# Mutating a minibinder against a sugar O-acetyltransferase

The target is a sugar O-acetyltransferase from Gammaproteobacteria, possibly a single domain of it. The binding site lies near the start of the chain and comprises a short β-strand, its flanking loops and a helical proline.

Target sequence: MKVGARVRIKPGLVVRHPANVHLGDDVRINLNCLLQAHAPIHIGERTMIAANCAVVTANHDTGARGLEAFDARIPRPVRIGSDCWLGAGVLVLPGVTIGDGTVVGAGSVVVRDLPPQSVCVGVPARPVKERPRR

Starting minibinder, 88 residues: DDDDGNFTLRLNPKNVDDLDLSEVLKIAFKIASKMRKDKSGSYSDIGKAEKYKYSVTKEKNTVVIKISKADDDDEDDIVEIIFEYDED

Modelled complex:
């Protein structure tokens, strides 16, 4: 697990396969988050992750049956850019890239790539406006 | 997660906002690596590493490490790091 300078983590972080996780400088992770890194997870510098978020990189293959279903996984990496803000209870699914500077509204499920510098919300998360400059 | 072939890390920093987590994790991984090579079924120890003090407890497939600054006598500022290894 690679962790940058000045990273802040609140209690309850669980990391599966920590060797596949990279946290950039000044990343902040709030309470009770999950990083399930069956494939690489990269979180860019200054990104803030609110409480109760999950980043997952593997799903079971729904085509597998019986005991083989327990071992069937389709790992795909997740990349969260720099200067992002993920609201509380956000779920990021396998294979997603979130562009730099993007805000994801609380309770959203990110099923596909999100553009940079955007405000995205919903299940599934969709861009709804450009991120305000300030 | 069954049969992943690796381990789970649980990280519980408590009242510690100014610790260098990169340094703390490097120390914790080094201690955990040593505990994996130890043949004992259970184990506990206390030690120092650079500007930090630590305690380690091993039970079967679990290593619990608590790290604080070496000069912190009240132990309010502790990072708890738990390594849960899969059985193989």
């Amino acid at each position: 697990m690679k962790v940058g300078a000045r990273v802040r983590i609140k209690p309850g972080l669980v990391v599966r396969h920590p060797a596949n996780v990279h946290l950039g400088d000044d990343v902040r992770i709030n309470l009770n988050c999950l990083l399930q890194a069956h494939a690489p997870i990269h979180i860019g510098e200054r990104t803030m992750i609110a409480a109760n978020c999950a980043v997952v990189t593997a799903n079971h293959d729904t085509g597998a049956r019986g005991l083989e279903a327990f071992d069937a996984r389709i790992p795909r990496p997740v990349r969260i850019g720099s200067d992002c803000w993920l609201g509380a209870g956000v779920l990021v699914l396998p294979g997603v890239t979130i562009g730099d500077g993007t805000v994801v509204g609380a309770g959203s499920v990110v099923v596909r790539d999100l553009p940079p510098q955007s405000v995205c919300v919903g299940v599934p998360a969709r861009p709804v406006k450009e991120r305000p400059r300030r | 997660d069954d049969d992943d072939g690796n381990f789970t890390l649980r990280l519980n920093p408590k009242n510690v906002d100014d610790l260098d987590l990169s340094e703390v994790l490097k120390i914790a991984f080094k201690i955990a690596s040593k505990m994996r090579k130890d043949k004992s079924g259970s184990y506990s120890d206390i030690g120092k590493a650079e500007k930090y003090k630590y305690s380690v407890t091993k039970e079967k497939n679990t290593v619990v490490i608590k790290i604080s600054k070496a000069d912190d006598d009240d132990e309010d500022d502790i990072v708890e790091i738990i390594f849960e290894y899969d059985e193989d």

All structures and outcomes here are model predictions, and experiments might show something different.

The binder's first strand pairs with the target through backbone hydrogen bonds: binder Phe7 with target His17, Leu9 with Val15, and Leu11 with Gly12 and Leu13. From the binder's first helix, Leu21 meets target Ile9, Ser22 and Leu25 meet target Val3, and Phe29 meets target Met1. Each round mutates the template, meaning the best design so far.

## Round 1: D17E and L21R

With D17E and L21R, the design ranks far lower than the start, and the model cannot place it reliably. Originally, binder loop residue Asp17 hydrogen-bonds through its backbone to target Arg8, while Leu21 rests against target Ile9. A charge beside that hydrocarbon side chain is a plausible cause, although neither mutation is tested alone.

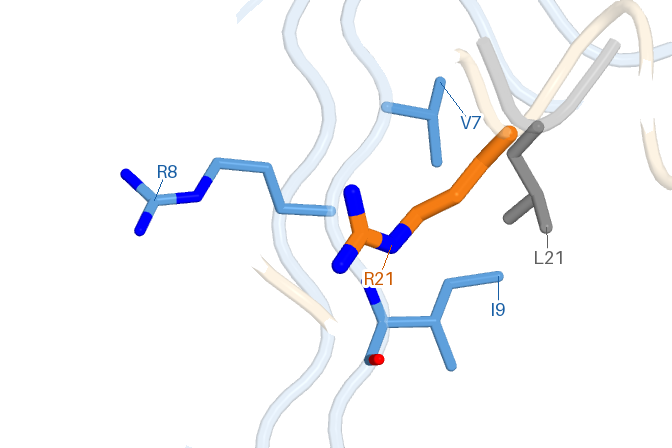
L21R near target Val7, Arg8 and Ile9, with the old side chain gray, the new one orange and target residues blue. In every panel, a dashed line is a polar contact in that particular model; the discussion ignores those that don't recur across predictions.

## Round 2: D3N and L11N

Predicted affinity falls sharply with D3N and L11N, and no dependable pose emerges. Binder Asp3 has no lasting target contact, whereas Leu11 nestles against target Ile9 and Leu13. A polar amide probably suits these greasy neighbours poorly.

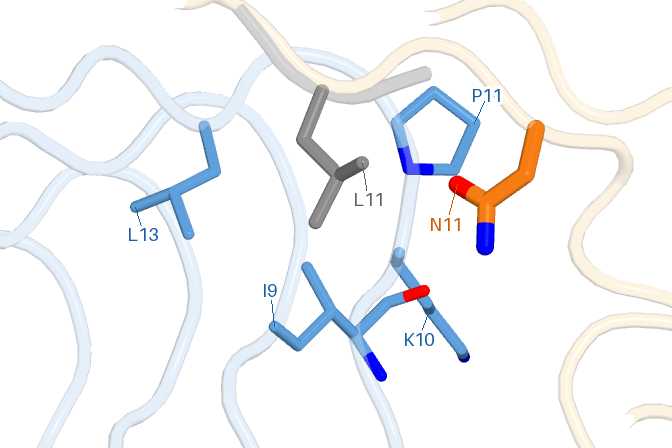
L11N laid onto the template's pose, beside target Ile9 and Leu13.

## Round 3: D17T and S22L

D17T and S22L make binding less likely, by the model. Binder Thr17 loses the backbone bond to target Arg8, and Leu22 only grazes target Val3, which serine contacts more fully. Binder Leu21 gains contact with target Val7, apparently too little to compensate.

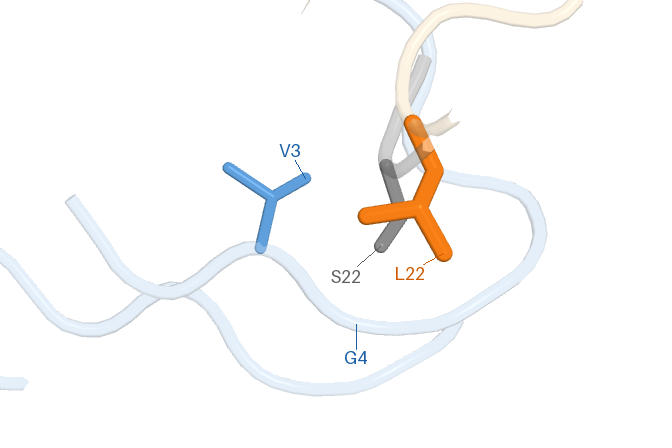
S22L beside target Val3 and Gly4.

## Round 4: L9G and R10V

The modelled interface deteriorates badly under L9G and R10V, leaving the binder's position uncertain. In the template's first strand, Leu9 lies against target Pro18 and Arg10 against target Val14. Glycine removes a side chain and makes the backbone more flexible, which may undermine strand pairing.

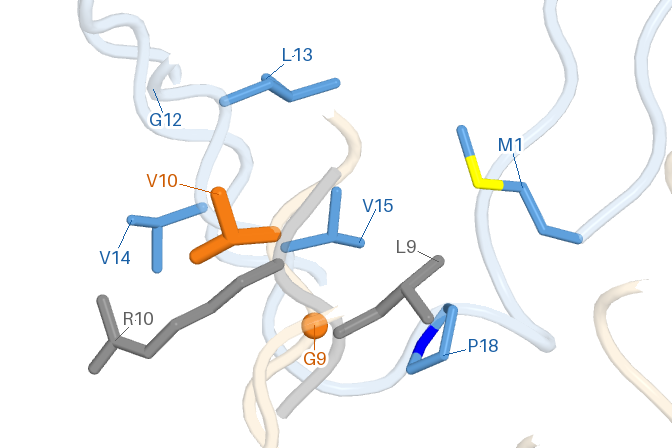
L9G and R10V near target Val14, Val15 and Pro18.

## Round 5: D38L and I65V

The design carrying D38L and I65V ranks higher and becomes the template. Binder position 38 sits in a loop and position 65 in the fourth strand. Neither touches the target consistently before or after mutation, so the contacts do not explain the gain.

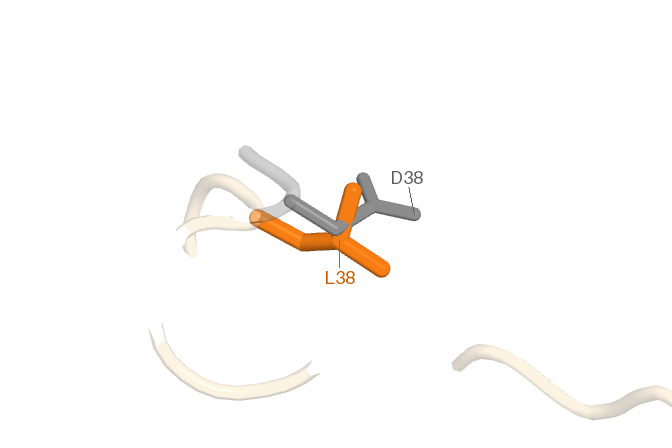
D38L, with no target residue close enough to be drawn.

## Round 6: L9M and L11D

L9M and L11D lower predicted affinity greatly, and the model finds no convincing arrangement. The template's two leucines cover target Pro18, Ile9 and Leu13. Methionine remains hydrophobic, so the stronger suspect is aspartate, whose charge is costly to bury.

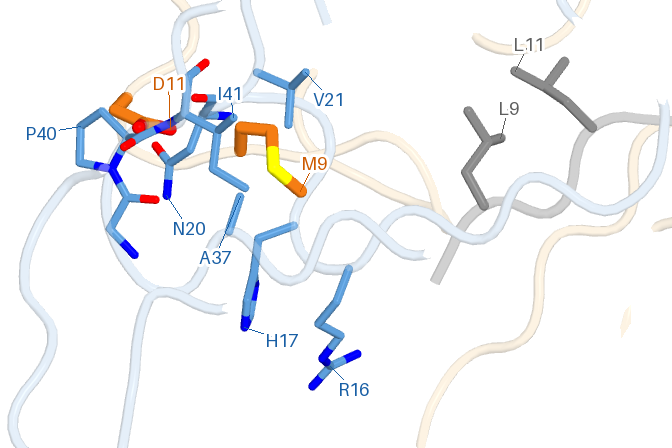
L9M and L11D laid onto the template's pose, with target residues including Arg16, His17 and Asn20.

## Round 7: F7Y and R10D

After F7Y and R10D, the model rates binding as far less likely. Binder Phe7 and Arg10 normally meet target Pro18 and Val14, but their replacements cannot be located with confidence. Tyrosine adds a polar hydroxyl, while aspartate lacks arginine's long aliphatic stem and forms strands poorly. Either change could matter.

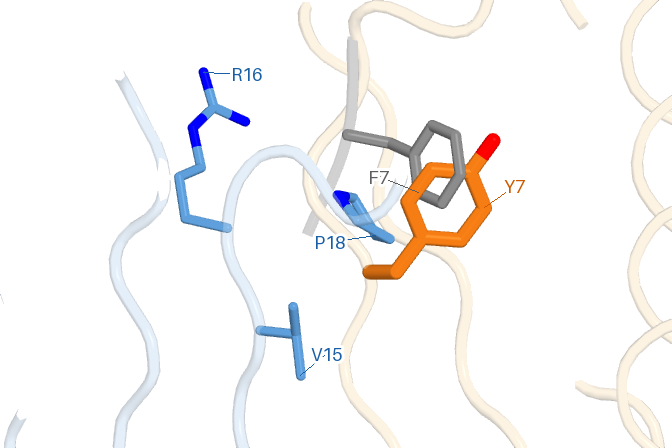
F7Y overlaid on the template's pose, near target Val15, Arg16 and Pro18.

## Round 8: L11T and L21V

The L11T and L21V variant ranks far lower and has no trustworthy pose. In this template, Leu11 contacts target Ile9 and Leu13, and Leu21 contacts target Val7 and Ile9. Shortening both side chains, and making one polar, probably strips hydrophobic cover from target Ile9.

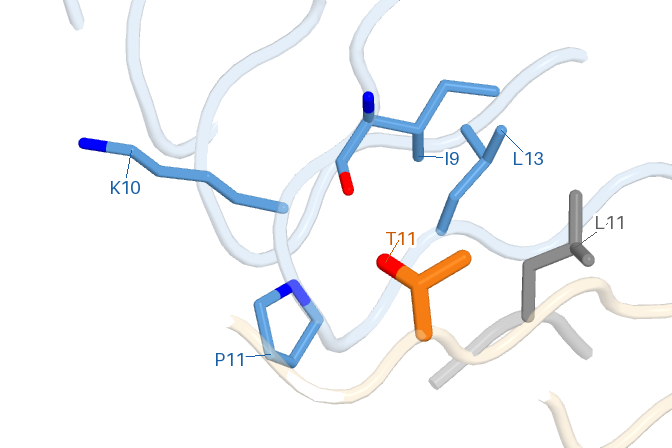
L11T overlaid on the template's pose, beside target Ile9 and Leu13.

## Round 9: D1E and F29L

D1E and F29L bring a large drop in predicted affinity. Binder position 1 makes no steady contact either way. Binder Phe29 brushes target Met1 and Pro18, whereas leucine brushes only Met1, and binder Pro13 also loses contact with target Ile9. The ring's reach may help seat the helix, though these modest changes explain the drop only partly.

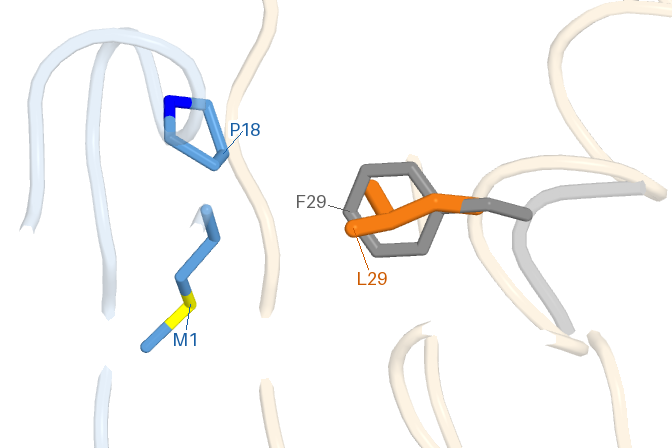
F29L near target Met1 and Pro18.

## Round 10: D1T and D17L

With D1T and D17L, the ranking is essentially unchanged, so the template stays. Binder position 1 remains unengaged. Leu17 trades aspartate's now faint contact with target Arg8 for packing and a backbone hydrogen bond with target Ile9. Binder Leu21 gains target Val3, but binder Pro13 loses target Ile9, so gains and losses may cancel.

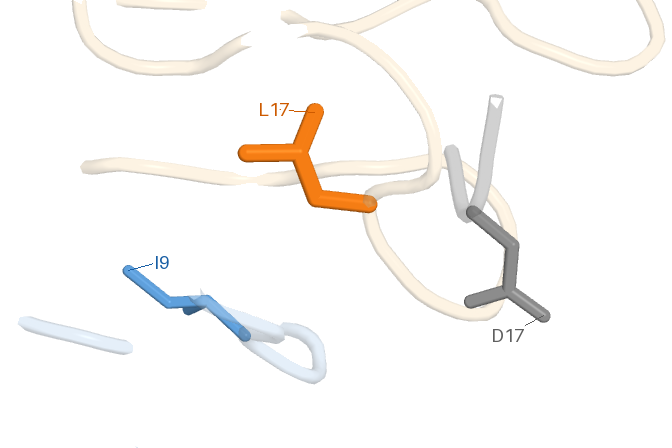
D17L beside target Ile9, with the old binder laid onto the new pose.

## Round 11: L11I and S22K

The modelled interface improves with L11I and S22K, and both are carried forward. Binder Ile11 keeps the side-chain contacts with target Ile9 and Leu13 and adds target Met1. Its backbone still bonds to target Leu13, though no longer to Gly12. Binder Lys22 only skims target Val3. Isoleucine is hydrophobic and favors strands, which could explain the gain, but its effect is not isolated.

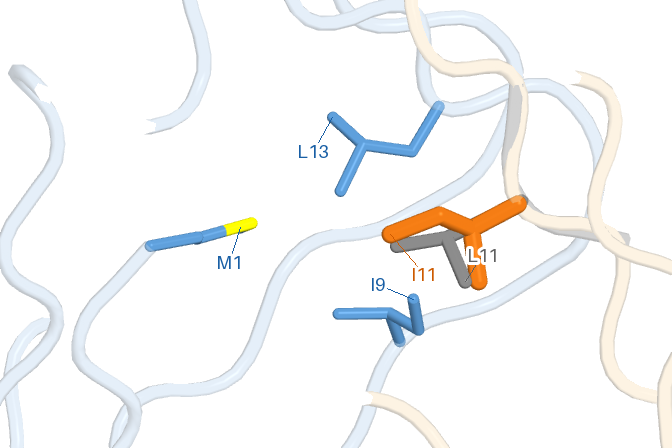
L11I among target Met1, Ile9 and Leu13.

## Round 12: D3L and T8S

Predicted affinity falls with D3L and T8S. Binder Thr8 hydrogen-bonds to target Arg16, whereas serine makes only glancing contact with target Val15 and Arg16. Binder position 3 loses a faint touch on target Ala19, and Gly5 loses its bond to target His17, although Pro13 gains target Pro11. Threonine's branched side chain may hold the strand in shape better.

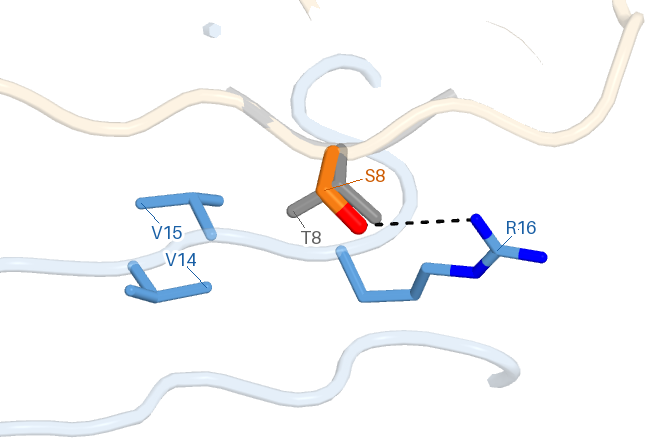
T8S beside target Val14, Val15 and Arg16.

## Round 13: F7W and R10P

F7W and R10P send the design far down the ranking, with no well-defined complex. Tryptophan may be too bulky where binder Phe7 meets target Pro18. Proline, replacing the arginine that lies on target Val14, lacks a backbone NH and probably distorts the pairing strand.

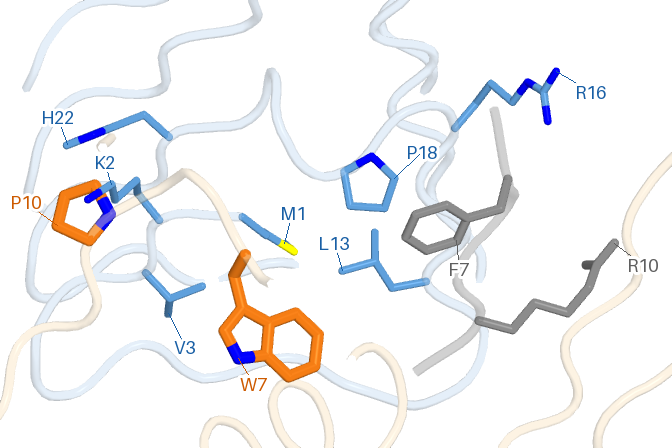
F7W and R10P laid onto the template's pose, with target residues including Leu13, Arg16 and Pro18.

## Round 14: L9D and L21E

By the model, L9D and L21E leave the design much less likely to bind, and its placement is unresolved. The template's leucines contact target Pro18 and Ile9, respectively. Carboxylates there would presumably have to shed water against nonpolar surfaces that offer little in return.

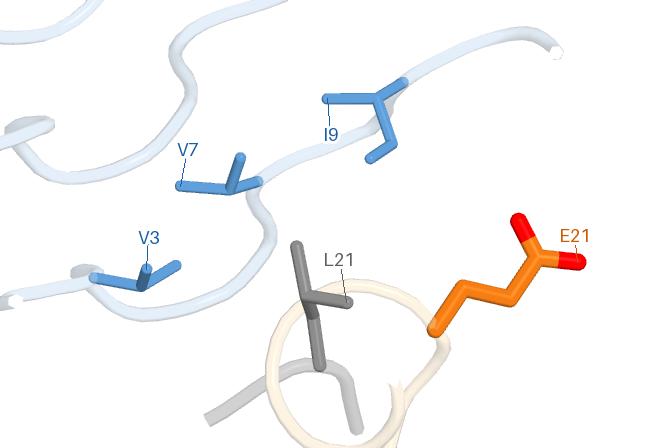
L21E overlaid on the template's pose, near target Val3, Val7 and Ile9.

## Round 15: R10F and P13Y

Combining R10F and P13Y cuts predicted affinity steeply. Binder Arg10 and Pro13 sit against target Val14 and Ile9, while the variant yields no reliable pose. Rings can suit such nonpolar partners, so the problem may be their bulk or the loss of proline's rigidity.

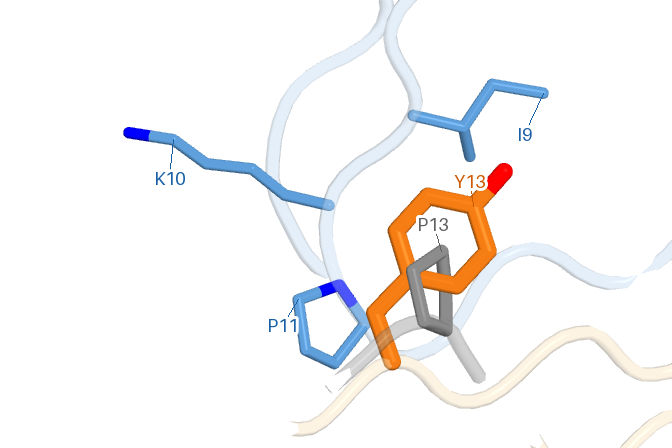
P13Y near target Ile9, Lys10 and Pro11.

## Round 16: L21K and K22E

L21K and K22E rank far below the template, and the model settles on no clear pose. Binder Lys22 has only marginal contact with target Val3, while Leu21 leans on target Ile9. As with arginine and glutamate earlier, a charge at position 21 is the likelier liability.

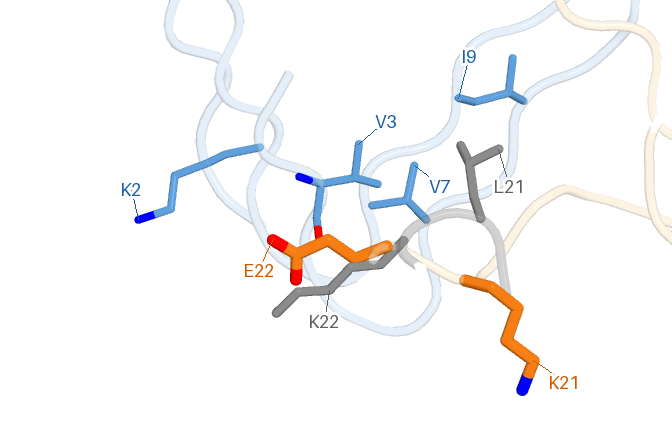
L21K and K22E near target Lys2, Val3, Val7 and Ile9.

## Round 17: G5E and L9F

Under G5E and L9F, the modelled interface deteriorates severely. Binder Glu5 exchanges glycine's backbone bond to target His17 for weak touches. Binder Phe9 leaves target Val15 and Pro18 to pair with Gly12 and Leu13, while binder Phe7 moves from target His17 to Val15. Binder Arg10 loses target Val14, and Ile11 its bond to target Leu13. The strand appears to slip by two residues, perhaps because the new ring fits better against target Ile9 and Leu13.

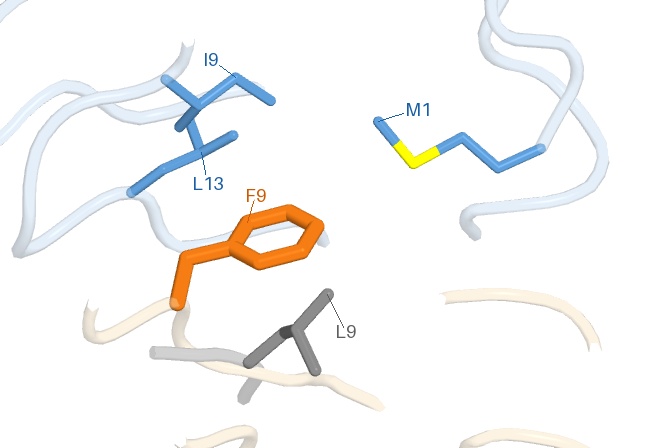
L9F near target Met1, Ile9 and Leu13, with the old binder laid onto the new pose.

## Round 18: N12L and L21V

Predicted affinity plunges with N12L and L21V. Leucine cannot reproduce the hydrogen bond from binder Asn12 to the backbone of target Gly12. Binder Val21 still reaches target Ile9 and adds Val7, but the pose shifts: binder Phe7 leaves target His17 and replaces Leu9 as the partner of target Val15. The asparagine may help keep the strands aligned.

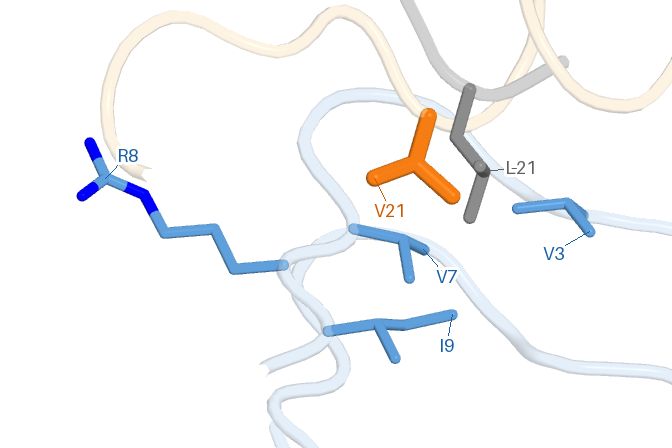
L21V near target Val3, Val7, Arg8 and Ile9.

## Round 19: F7A and L9V

F7A and L9V make binding more likely, by the model, and both join the template. Binder Ala7 and Val9 retain their backbone bonds to target His17 and Val15, and both still contact target Pro18. On the binder's helix, Leu21 gains target Arg8, Lys22 gains target Gly4, and Phe29 gains target Pro18, although binder Ile11 loses target Ile9. Smaller strand side chains may let the helix settle closer.

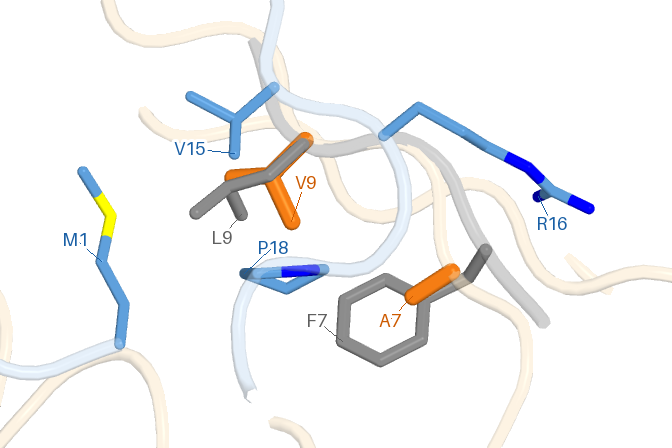
L9V and F7A near target Met1, Val15, Arg16 and Pro18.

## The resulting design

The best design carries F7A, L9V, L11I, S22K, D38L and I65V. It ranks far higher than the start, and its interface is predicted with confidence.

Final sequence: DDDDGNATVRINPKNVDDLDLKEVLKIAFKIASKMRKLKSGSYSDIGKAEKYKYSVTKEKNTVVVKISKADDDDEDDIVEIIFEYDED

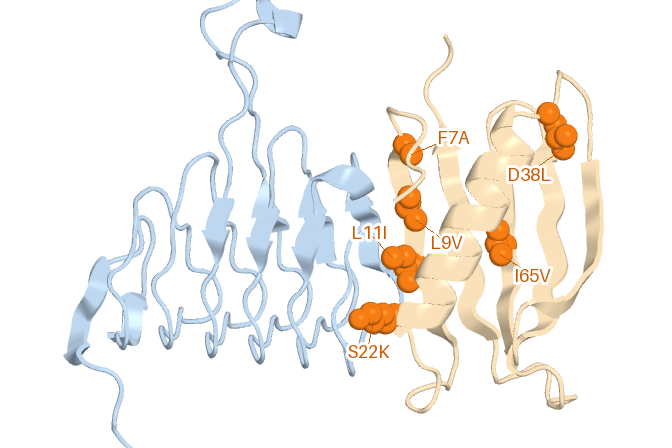
The final complex, with the target pale blue, the binder pale orange and side chains that differ from the start as orange spheres.

## What this target wants

The predictions favor a binder strand whose positions 7, 9 and 11 pair with target His17, Val15 and Gly12/Leu13. Because mutations come in pairs, individual preferences are inferences. Compact nonpolar residues suit positions 7 and 9, and isoleucine or leucine suits 11. Binder Thr8 and Asn12 supply hydrogen bonds, Arg10 and Pro13 cover target Val14 and Ile9, and Asp86 forms a salt bridge with target Arg16.

On the binder's helix, the model favors Leu21 against target Ile9 and Phe29 against target Met1 and Pro18, with Lys22 and the unmutated Leu25 over target Val3.

The predictions argue against polar residues at binder position 11, charged or shorter ones at 21, and larger rings at 7. They also disfavor glycine, aspartate or phenylalanine at 9, and every tested replacement of Arg10.